The target is a CENP-V/GFA domain-containing protein from Mucorales.

Target sequence: MSSTTPLKGSCLCGNVKLTLKGNPVKVMTCYCVHCQKSGSAPYQTNAIFPTDQIEIDDPQGFIKMYSVPKEEVNSGFEKQKYFCSNCGCPLFNRPMKHQGTKTVVKTGILDAPAGSGIPGSDVLKPAVEIFTKDRASYVAPIEGCAQFEKAA

Starting antibody Fv, numbered sequentially along each chain: VH: QVQLVQSGAEVKKPGSSVKVSCKASGGTFSEGALSWVRQAPGQGLEYLGYINLNSFITRYNQKFKGRVTITADKSTSTAYMELSSLRSEDTAVYYCARVNLEEFDGRPFAYWGQGTMVTVSS VL: DVVMTQSPLSLPVTLGQPASISCRSSQSVVNINGDNALYWFQQRPGQSPRRLIYKASDRASGVPDRFSGSGSGTDFTLKISRVEAEDVGVYYCMQVYDMPITFGQGTKLEIK

Structure prediction before any mutation:
């Protein structure tokens, strides 16, 4: 985990780019149904950053937002899901529980650091797994991660 | 077919602000970037920033350090660029530009407004 | 900031002859998907800019086939196979790879 060099991320087509400054508050793998549907995958790995530490470069305006109303969210607050409308790539969420001050970045969008020899998905490792009650039977727990059946 | 019509020429004093409008017609005003670019007399093109018309996320060229603000009003299909603390070097033609949302033409700066001359007289 | 450098800045051309304009970026402008985030614009006298080329080599709709773009990474070229009178104006390259978006200085094409 780099504390001095900003992390870079991008959507599948490359037209949306993110720069993440500083360290994430937390990195977690989530198995909840919303994460499964959003990524069309058994889980998503999320890195929580203060919103003011994220720069978003979208000069073509490909980012679109899908609102999950508060009635459909366990926290009782609207969750804003952001994705690239050109390539469909899920990018980040802004849960309104924190009034938009925190941004939950999908770590699958991280770029491989130049010269590192690791894939971008290996840049920010989760410490926690949440909603493990919804984990598919063929997915093993991540070694070293704290396990929570629901939110941590 | 998208058309962008900008507000008329302005003469301003140093230290004041200017707000240029860009009204869109012939397409949706609900997605894609709308950008602002300026051109000083006899000079090249200089980017100011954009607004995403869906998310309202903005990004500004840091050269302007908080002097530029870009907004949009969906009900009138109009975007605005406001430049504050005007200086003589801000004298320029200001253009709005939009992406083409159709796949065939690519995206950035496909449609341009006619330009708005802003003169900052010392 | 990515610096875009055009050459030449002034280009007198005989009507009907080819013209070539170079654009060099201070860093690679290739997106992760392999596309060059490099564009060419034409500004005729007294007019707004008009997009000619996107993705370094793809011609925009309505642009005559005498205009072509080539190059990758940091070095790009706009070519006009046979210059016509309406081609008079200033030509700009532009990158959208990194913010802020930046333009070349412009190349003024004139008929000698």

All structures and outcomes described here are computed predictions, and none has been verified by measurement.

## Design 1

Problem: Tag the variant with VH Asn54Ile and VH Pro108Gln as better, worse or a tie against the starting design.

Solution: Predicted to be far worse. At the start, VH Asn54 rests against target Lys64 and hydrogen-bonds to the backbone of target Met65, while VH Pro108 meets target Gln60. An isoleucine side chain cannot form that bond, but the variant has no reliable modelled placement, and either change could contribute. The starting design remains the current lead.

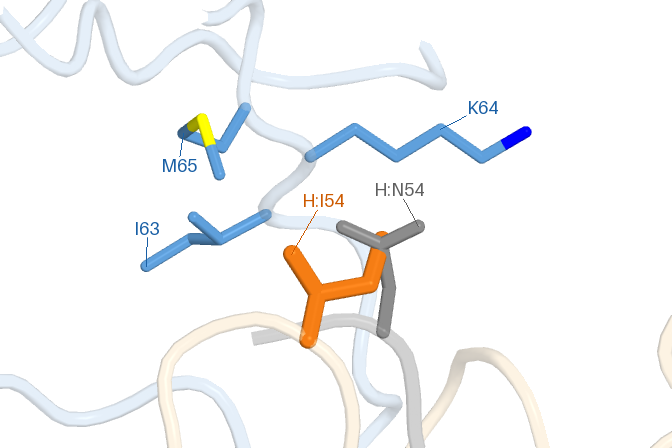
VH Asn54Ile beside target Ile63, Lys64 and Met65, with the old side chain gray, the new one orange and target residues blue. Only one of the repeated predictions is pictured each time, with dashes for its possible hydrogen bonds; the description keeps to bonds found in a majority of the models.

## Design 2

Problem: Predict the direction in which VH Ala33Asn with VH Tyr50Leu shifts affinity.

Solution: Downward; predicted affinity drops sharply. In the current lead, VH Ala33 sits against target Gln60, their backbones hydrogen-bonded. VH Tyr50 lies on target Asp58 and Pro59 and bonds to the backbone of target Ile56 and Asp58. The new arrangement is uncertain, though losing the tyrosine hydroxyl and crowding VH position 33 are both plausible costs.

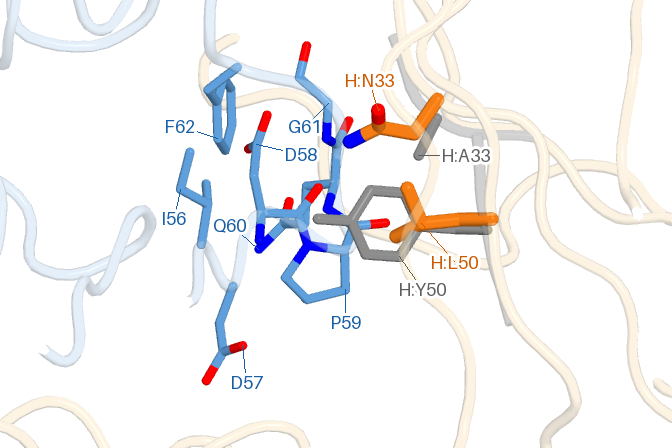
VH Ala33Asn and Tyr50Leu, overlaid on the earlier pose beside target Ile56 through Phe62.

## Design 3

Problem: Would you expect VH Ala33Lys with VL Tyr97Leu to loosen the binder's hold?

Solution: Yes, the modelled hold loosens greatly, and no dependable pose emerges. Lysine may be too long for the spot where alanine meets target Gln60, and leucine removes the ring that lies against target Lys17. The two effects cannot be separated.

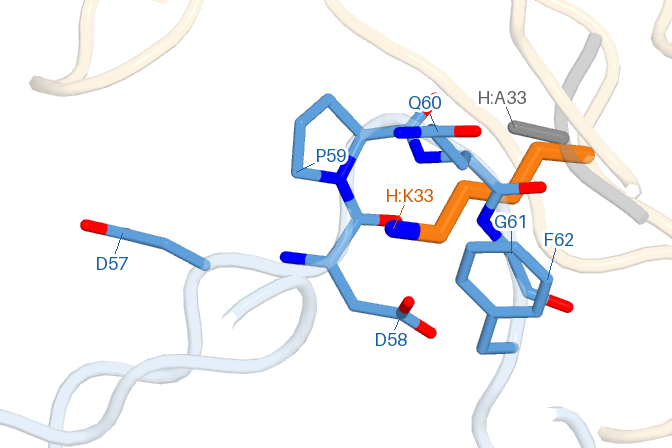
VH Ala33Lys, overlaid on the earlier pose beside target Asp57 through Phe62.

## Design 4

Problem: Is VH Asn54Tyr better than, worse than or the same as the current lead?

Solution: Much worse, by prediction. The binder can no longer be placed with confidence. This lone change suggests that the site by target Lys64 suits a compact amide able to bond to the backbone of target Met65, a role a bulky ring probably cannot fill.

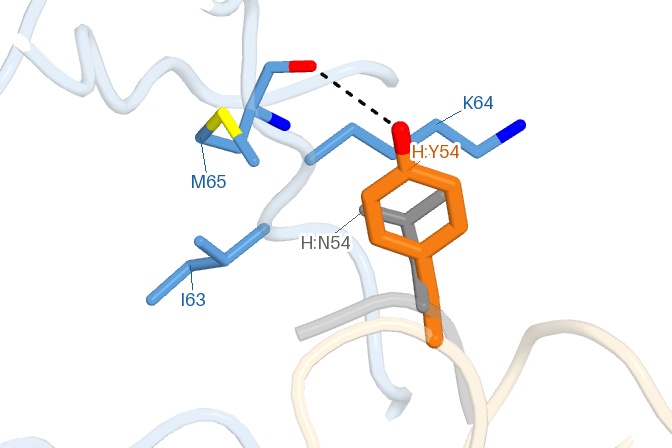
VH Asn54Tyr beside target Ile63, Lys64 and Met65.

## Design 5

Problem: Is the effect of VH Asn52Arg on affinity positive, negative or null?

Solution: The computed effect is strongly negative. VH Asn52 nestles against target Gly61, hydrogen-bonding to target Asp58 and the backbone of target Gly61 and Ile63. Arginine could in principle pair with the aspartate, but is probably too long for this snug polar site. Its own contacts remain unresolved.

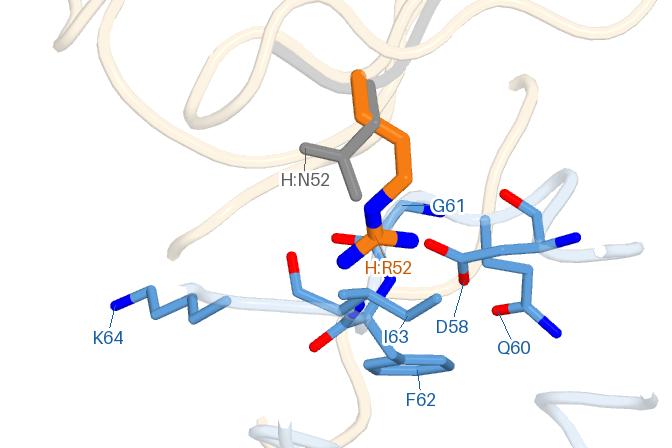
VH Asn52Arg, overlaid on the earlier pose near target Asp58, Gly61 and Ile63.

## Design 6

Problem: Does VH Ser55Thr with VL Asn31His enhance binding?

Solution: Yes, predicted binding improves greatly. VH Ser55 touches target Tyr82; threonine, with its extra methyl, also reaches target Ile63 and Lys64. VL Asn31 only grazes target Cys13 and Asn15, whereas histidine lies against target Gly14 and Asn15, hydrogen-bonding to the glycine backbone and to the asparagine. VH Asn52 loses its bond to target Gly61. Fuller contact at either changed site may explain the gain, and both changes pass into the current lead.

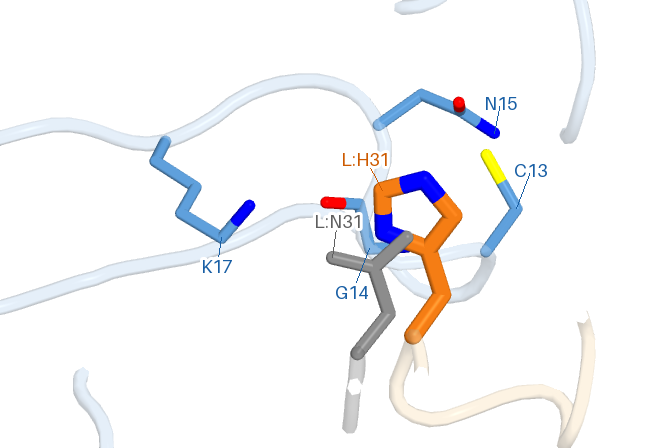
VL Asn31His beside target Cys13, Gly14, Asn15 and Lys17.

## Design 7

Problem: Tag the variant with VL Ile32Val and VL Tyr39Phe as better, worse or a tie.

Solution: A predicted tie. VL Ile32 rests on target Cys13, while the shorter valine only skims that loop. VL position 39 loses its faint touch on target Gln60. Meanwhile, VL Asp98 trades an unfavorable neighbor, target Asp57, for a salt bridge with target Lys17. These shifts may be minor or may cancel, and neither change is kept.

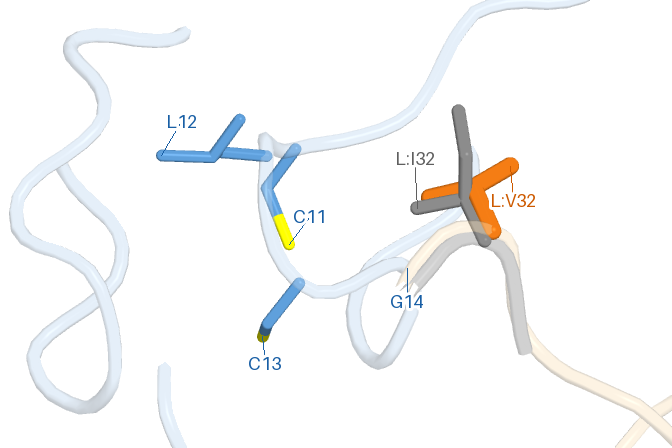
VL Ile32Val beside target Cys11 through Gly14.

## Design 8

Problem: In which direction does VL Tyr39Phe with VL Tyr97Phe shift affinity?

Solution: Neither; expected affinity is about unchanged. VL Phe97 keeps tyrosine's packing and backbone hydrogen bond with target Lys17, neither of which needs a hydroxyl. VL position 39 again loses touch with the target, and VL Asp98 again pairs with target Lys17. The current lead stands.

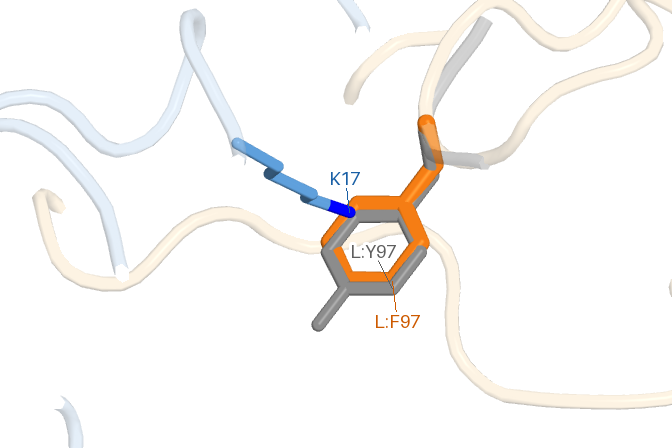
VL Tyr97Phe beside target Lys17.

## Design 9

Problem: Would you expect VH Tyr50Arg with VL Tyr97Glu to loosen the binder's hold?

Solution: Yes, it is predicted to loosen markedly. The current lead sets aromatic rings against target Asp58 and Pro59 on the VH side and target Lys17 on the VL side. The new charges look complementary, yet no trustworthy complex results. Arginine may be a poor substitute for tyrosine's ring and hydroxyl, though this pair alone cannot assign the loss.

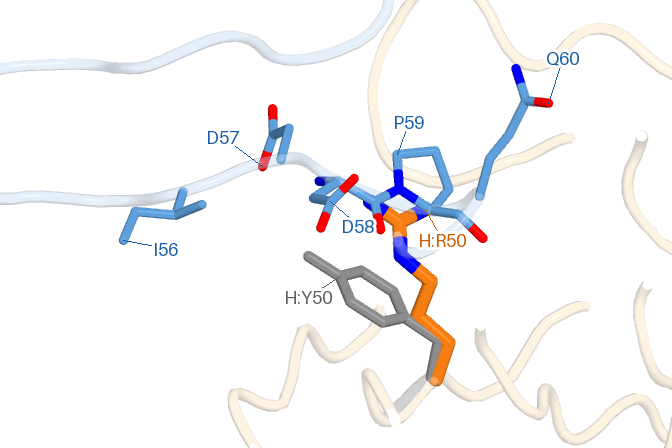
VH Tyr50Arg, overlaid on the earlier pose beside target Ile56 through Gln60.

## Design 10

Problem: Is VL Val96Ser better than, worse than or the same as the current lead?

Solution: About the same in the model. Valine only brushes target Pro59, and serine only brushes target Pro59 and Gln60. Both seem too short to contribute much, and valine stays.

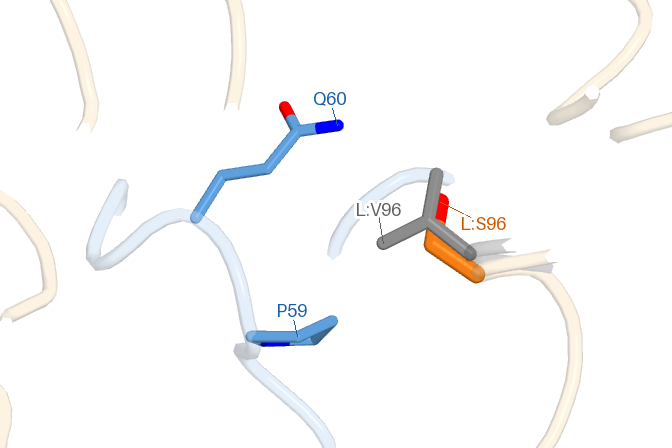
VL Val96Ser beside target Pro59 and Gln60.

## Design 11

Problem: Is the effect of VH Phe104Arg with VL Val96Phe on affinity positive, negative or null?

Solution: The predicted effect is positive. VL Phe96 presses against target Pro59 and Gln60, a loop valine hardly reaches. VH position 104 has no lasting target contact before or after. Elsewhere, VH Arg107 gains contact with target Phe62, while VL His31, Asn33 and Tyr97 lose packing against target Asn15, Cys13 and Lys17, respectively. The new ring offers a plausible explanation, but an indirect effect of VH Arg104 cannot be excluded. Both changes carry forward.

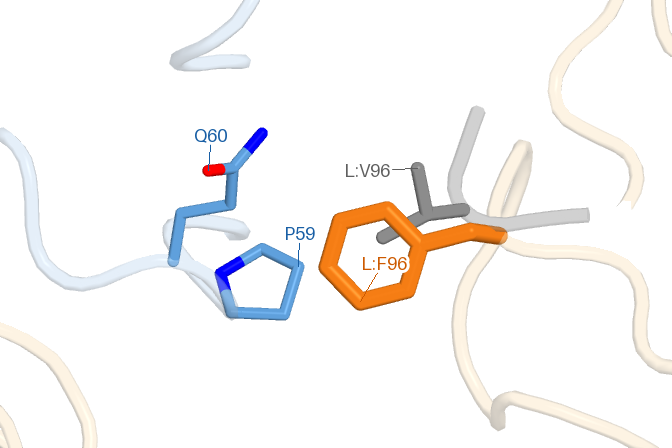
VL Val96Phe beside target Pro59 and Gln60.

## Design 12

Problem: Does VL Tyr97Glu enhance binding?

Solution: Yes, it enhances predicted binding and joins the current lead. Glutamate keeps the backbone hydrogen bond to target Lys17 and adds a salt bridge. VL Asp98 also pairs with that lysine and escapes the like charge of target Asp57, while VL His31 regains packing on target Asn15. The aspartate's switch also occurs in tied designs, so glutamate's own charge pairing is the likelier cause. This also points to VH Tyr50Arg as the liability in Design 9, although the backgrounds differ.

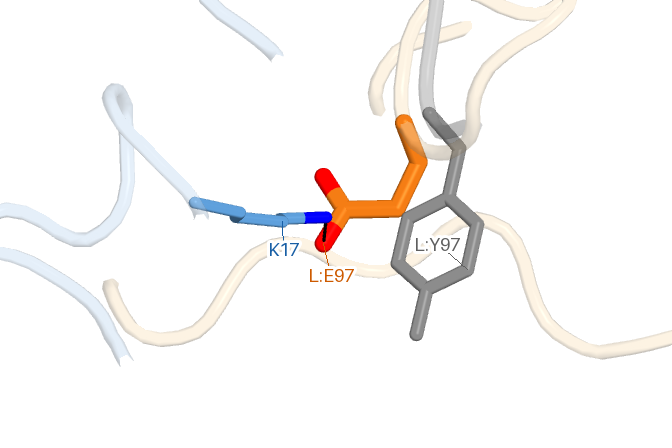
VL Tyr97Glu beside target Lys17.

## Design 13

Problem: Tag the VL Phe96Gln variant as better, worse or a tie.

Solution: A computed tie. Glutamine still lies against target Pro59, though no longer against target Gln60. VH Arg107 loses a hydrogen bond to target Gln60, and VL Asp98 loses its salt bridge. The contacts do not explain why this costs so little, but a ring appears unnecessary here. Phenylalanine stays in the current lead.

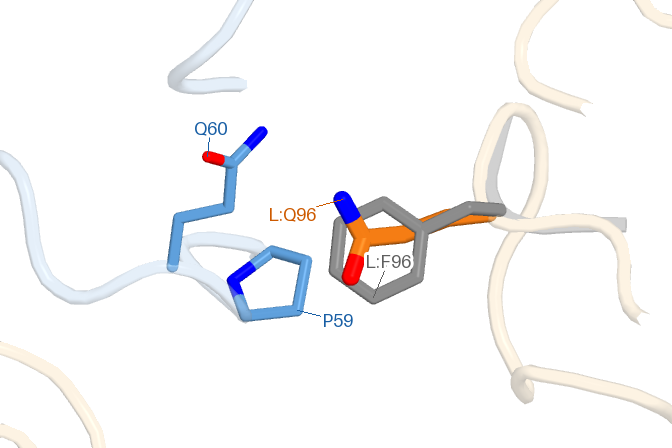
VL Phe96Gln beside target Pro59 and Gln60.

## Design 14

Problem: Predict the direction in which VH Glu31Met with VH Gly32Ala shifts affinity.

Solution: Downward; modelled affinity falls steeply. VH Glu31 lies along target Lys64 in a salt bridge, and VH Gly32 lightly touches target Gln60 and Gly61. Neither replacement keeps a stable contact, and VH Asn54 loses its bond to target Met65. The missing charge, a loop disturbed by alanine's methyl, or both could be responsible.

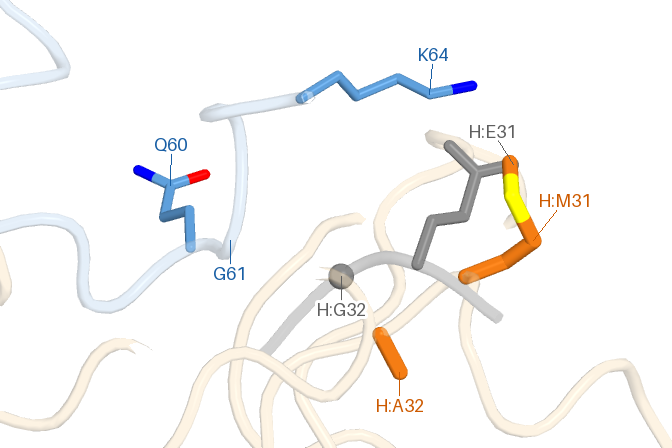
VH Glu31Met and Gly32Ala beside target Gln60, Gly61 and Lys64.

## Design 15

Problem: Would you expect VH Ile57Pro to loosen the binder's hold?

Solution: Yes, the predicted hold is far looser. Isoleucine makes hydrophobic contact with target Ile56 and Tyr82, which proline does not sustain. The bond from VH Asn54 to target Met65 also disappears, suggesting that proline's constrained backbone distorts CDR-H2.

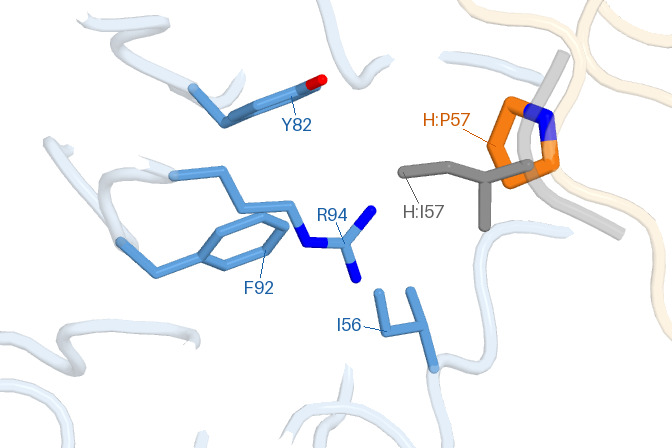
VH Ile57Pro beside target Ile56, Tyr82, Phe92 and Arg94.

## Design 16

Problem: Is VH Gly32Ser with VL Glu97Gln better than, worse than or the same as the current lead?

Solution: Predicted to be much worse, with no well-defined binding arrangement. Neutral glutamine cannot keep the salt bridge to target Lys17, and serine adds a side chain where glycine skirts target Gln60 and Gly61. Both designs that replace VH Gly32 fare badly, but neither tests it alone.

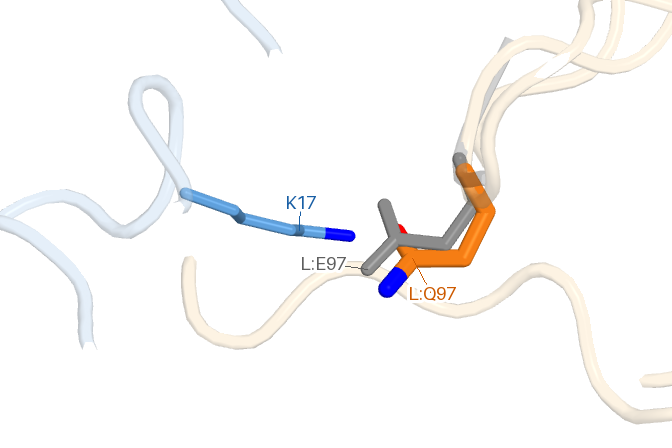
VL Glu97Gln, overlaid on the earlier pose beside target Lys17.

## The resulting design

The best design overall is Design 12, predicted to be far better than the start. It carries VH Ser55Thr and Phe104Arg, with VL Asn31His, Val96Phe and Tyr97Glu.

Final sequence: VH: QVQLVQSGAEVKKPGSSVKVSCKASGGTFSEGALSWVRQAPGQGLEYLGYINLNTFITRYNQKFKGRVTITADKSTSTAYMELSSLRSEDTAVYYCARVNLEERDGRPFAYWGQGTMVTVSS VL: DVVMTQSPLSLPVTLGQPASISCRSSQSVVHINGDNALYWFQQRPGQSPRRLIYKASDRASGVPDRFSGSGSGTDFTLKISRVEAEDVGVYYCMQFEDMPITFGQGTKLEIK

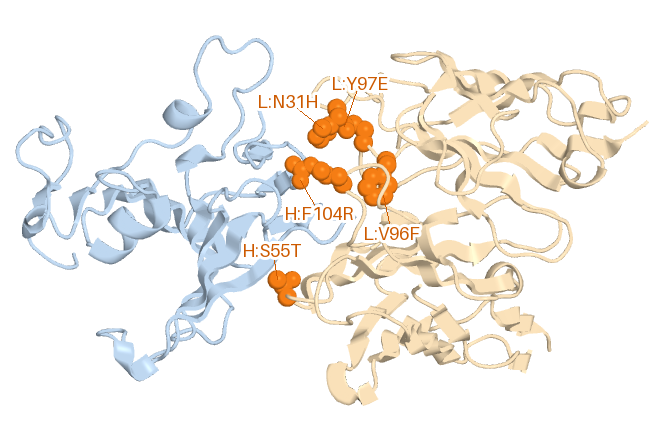
The whole final complex, with the target pale blue, the binder pale orange and side chains that differ from the start as orange spheres.

## What this target wants

The predictions favor a binder that closely surrounds the target loop from Asp58 to Phe62 and hydrogen-bonds to the backbone in and beside it. In VH, that means small Ala33, the ring and hydroxyl of Tyr50, and the compact amides of Asn52 and Asn54. Branched VH Thr55 and Ile57 cover the neighboring strands around target Tyr82. At VL position 96, phenylalanine and glutamine both reach target Pro59 and serve about equally.

Around this center, the predictions favor complementary charges: VH Glu31 for target Lys64, VH Arg59 for target Glu55 and Asp57, and VL Glu97 for target Lys17. VL His31 supplies a polar ring against target Gly14 and Asn15, bonding in the final model to the backbone of target Cys13. VL positions 32 and 39 appear to tolerate conservative changes.

The predictions argue against bulky side chains at VH positions 52 and 54 and proline at VH position 57. Less directly, since the evidence comes from paired changes, they also discourage enlarging VH Gly32 or Ala33, replacing VH Tyr50, or removing the charge of VH Glu31.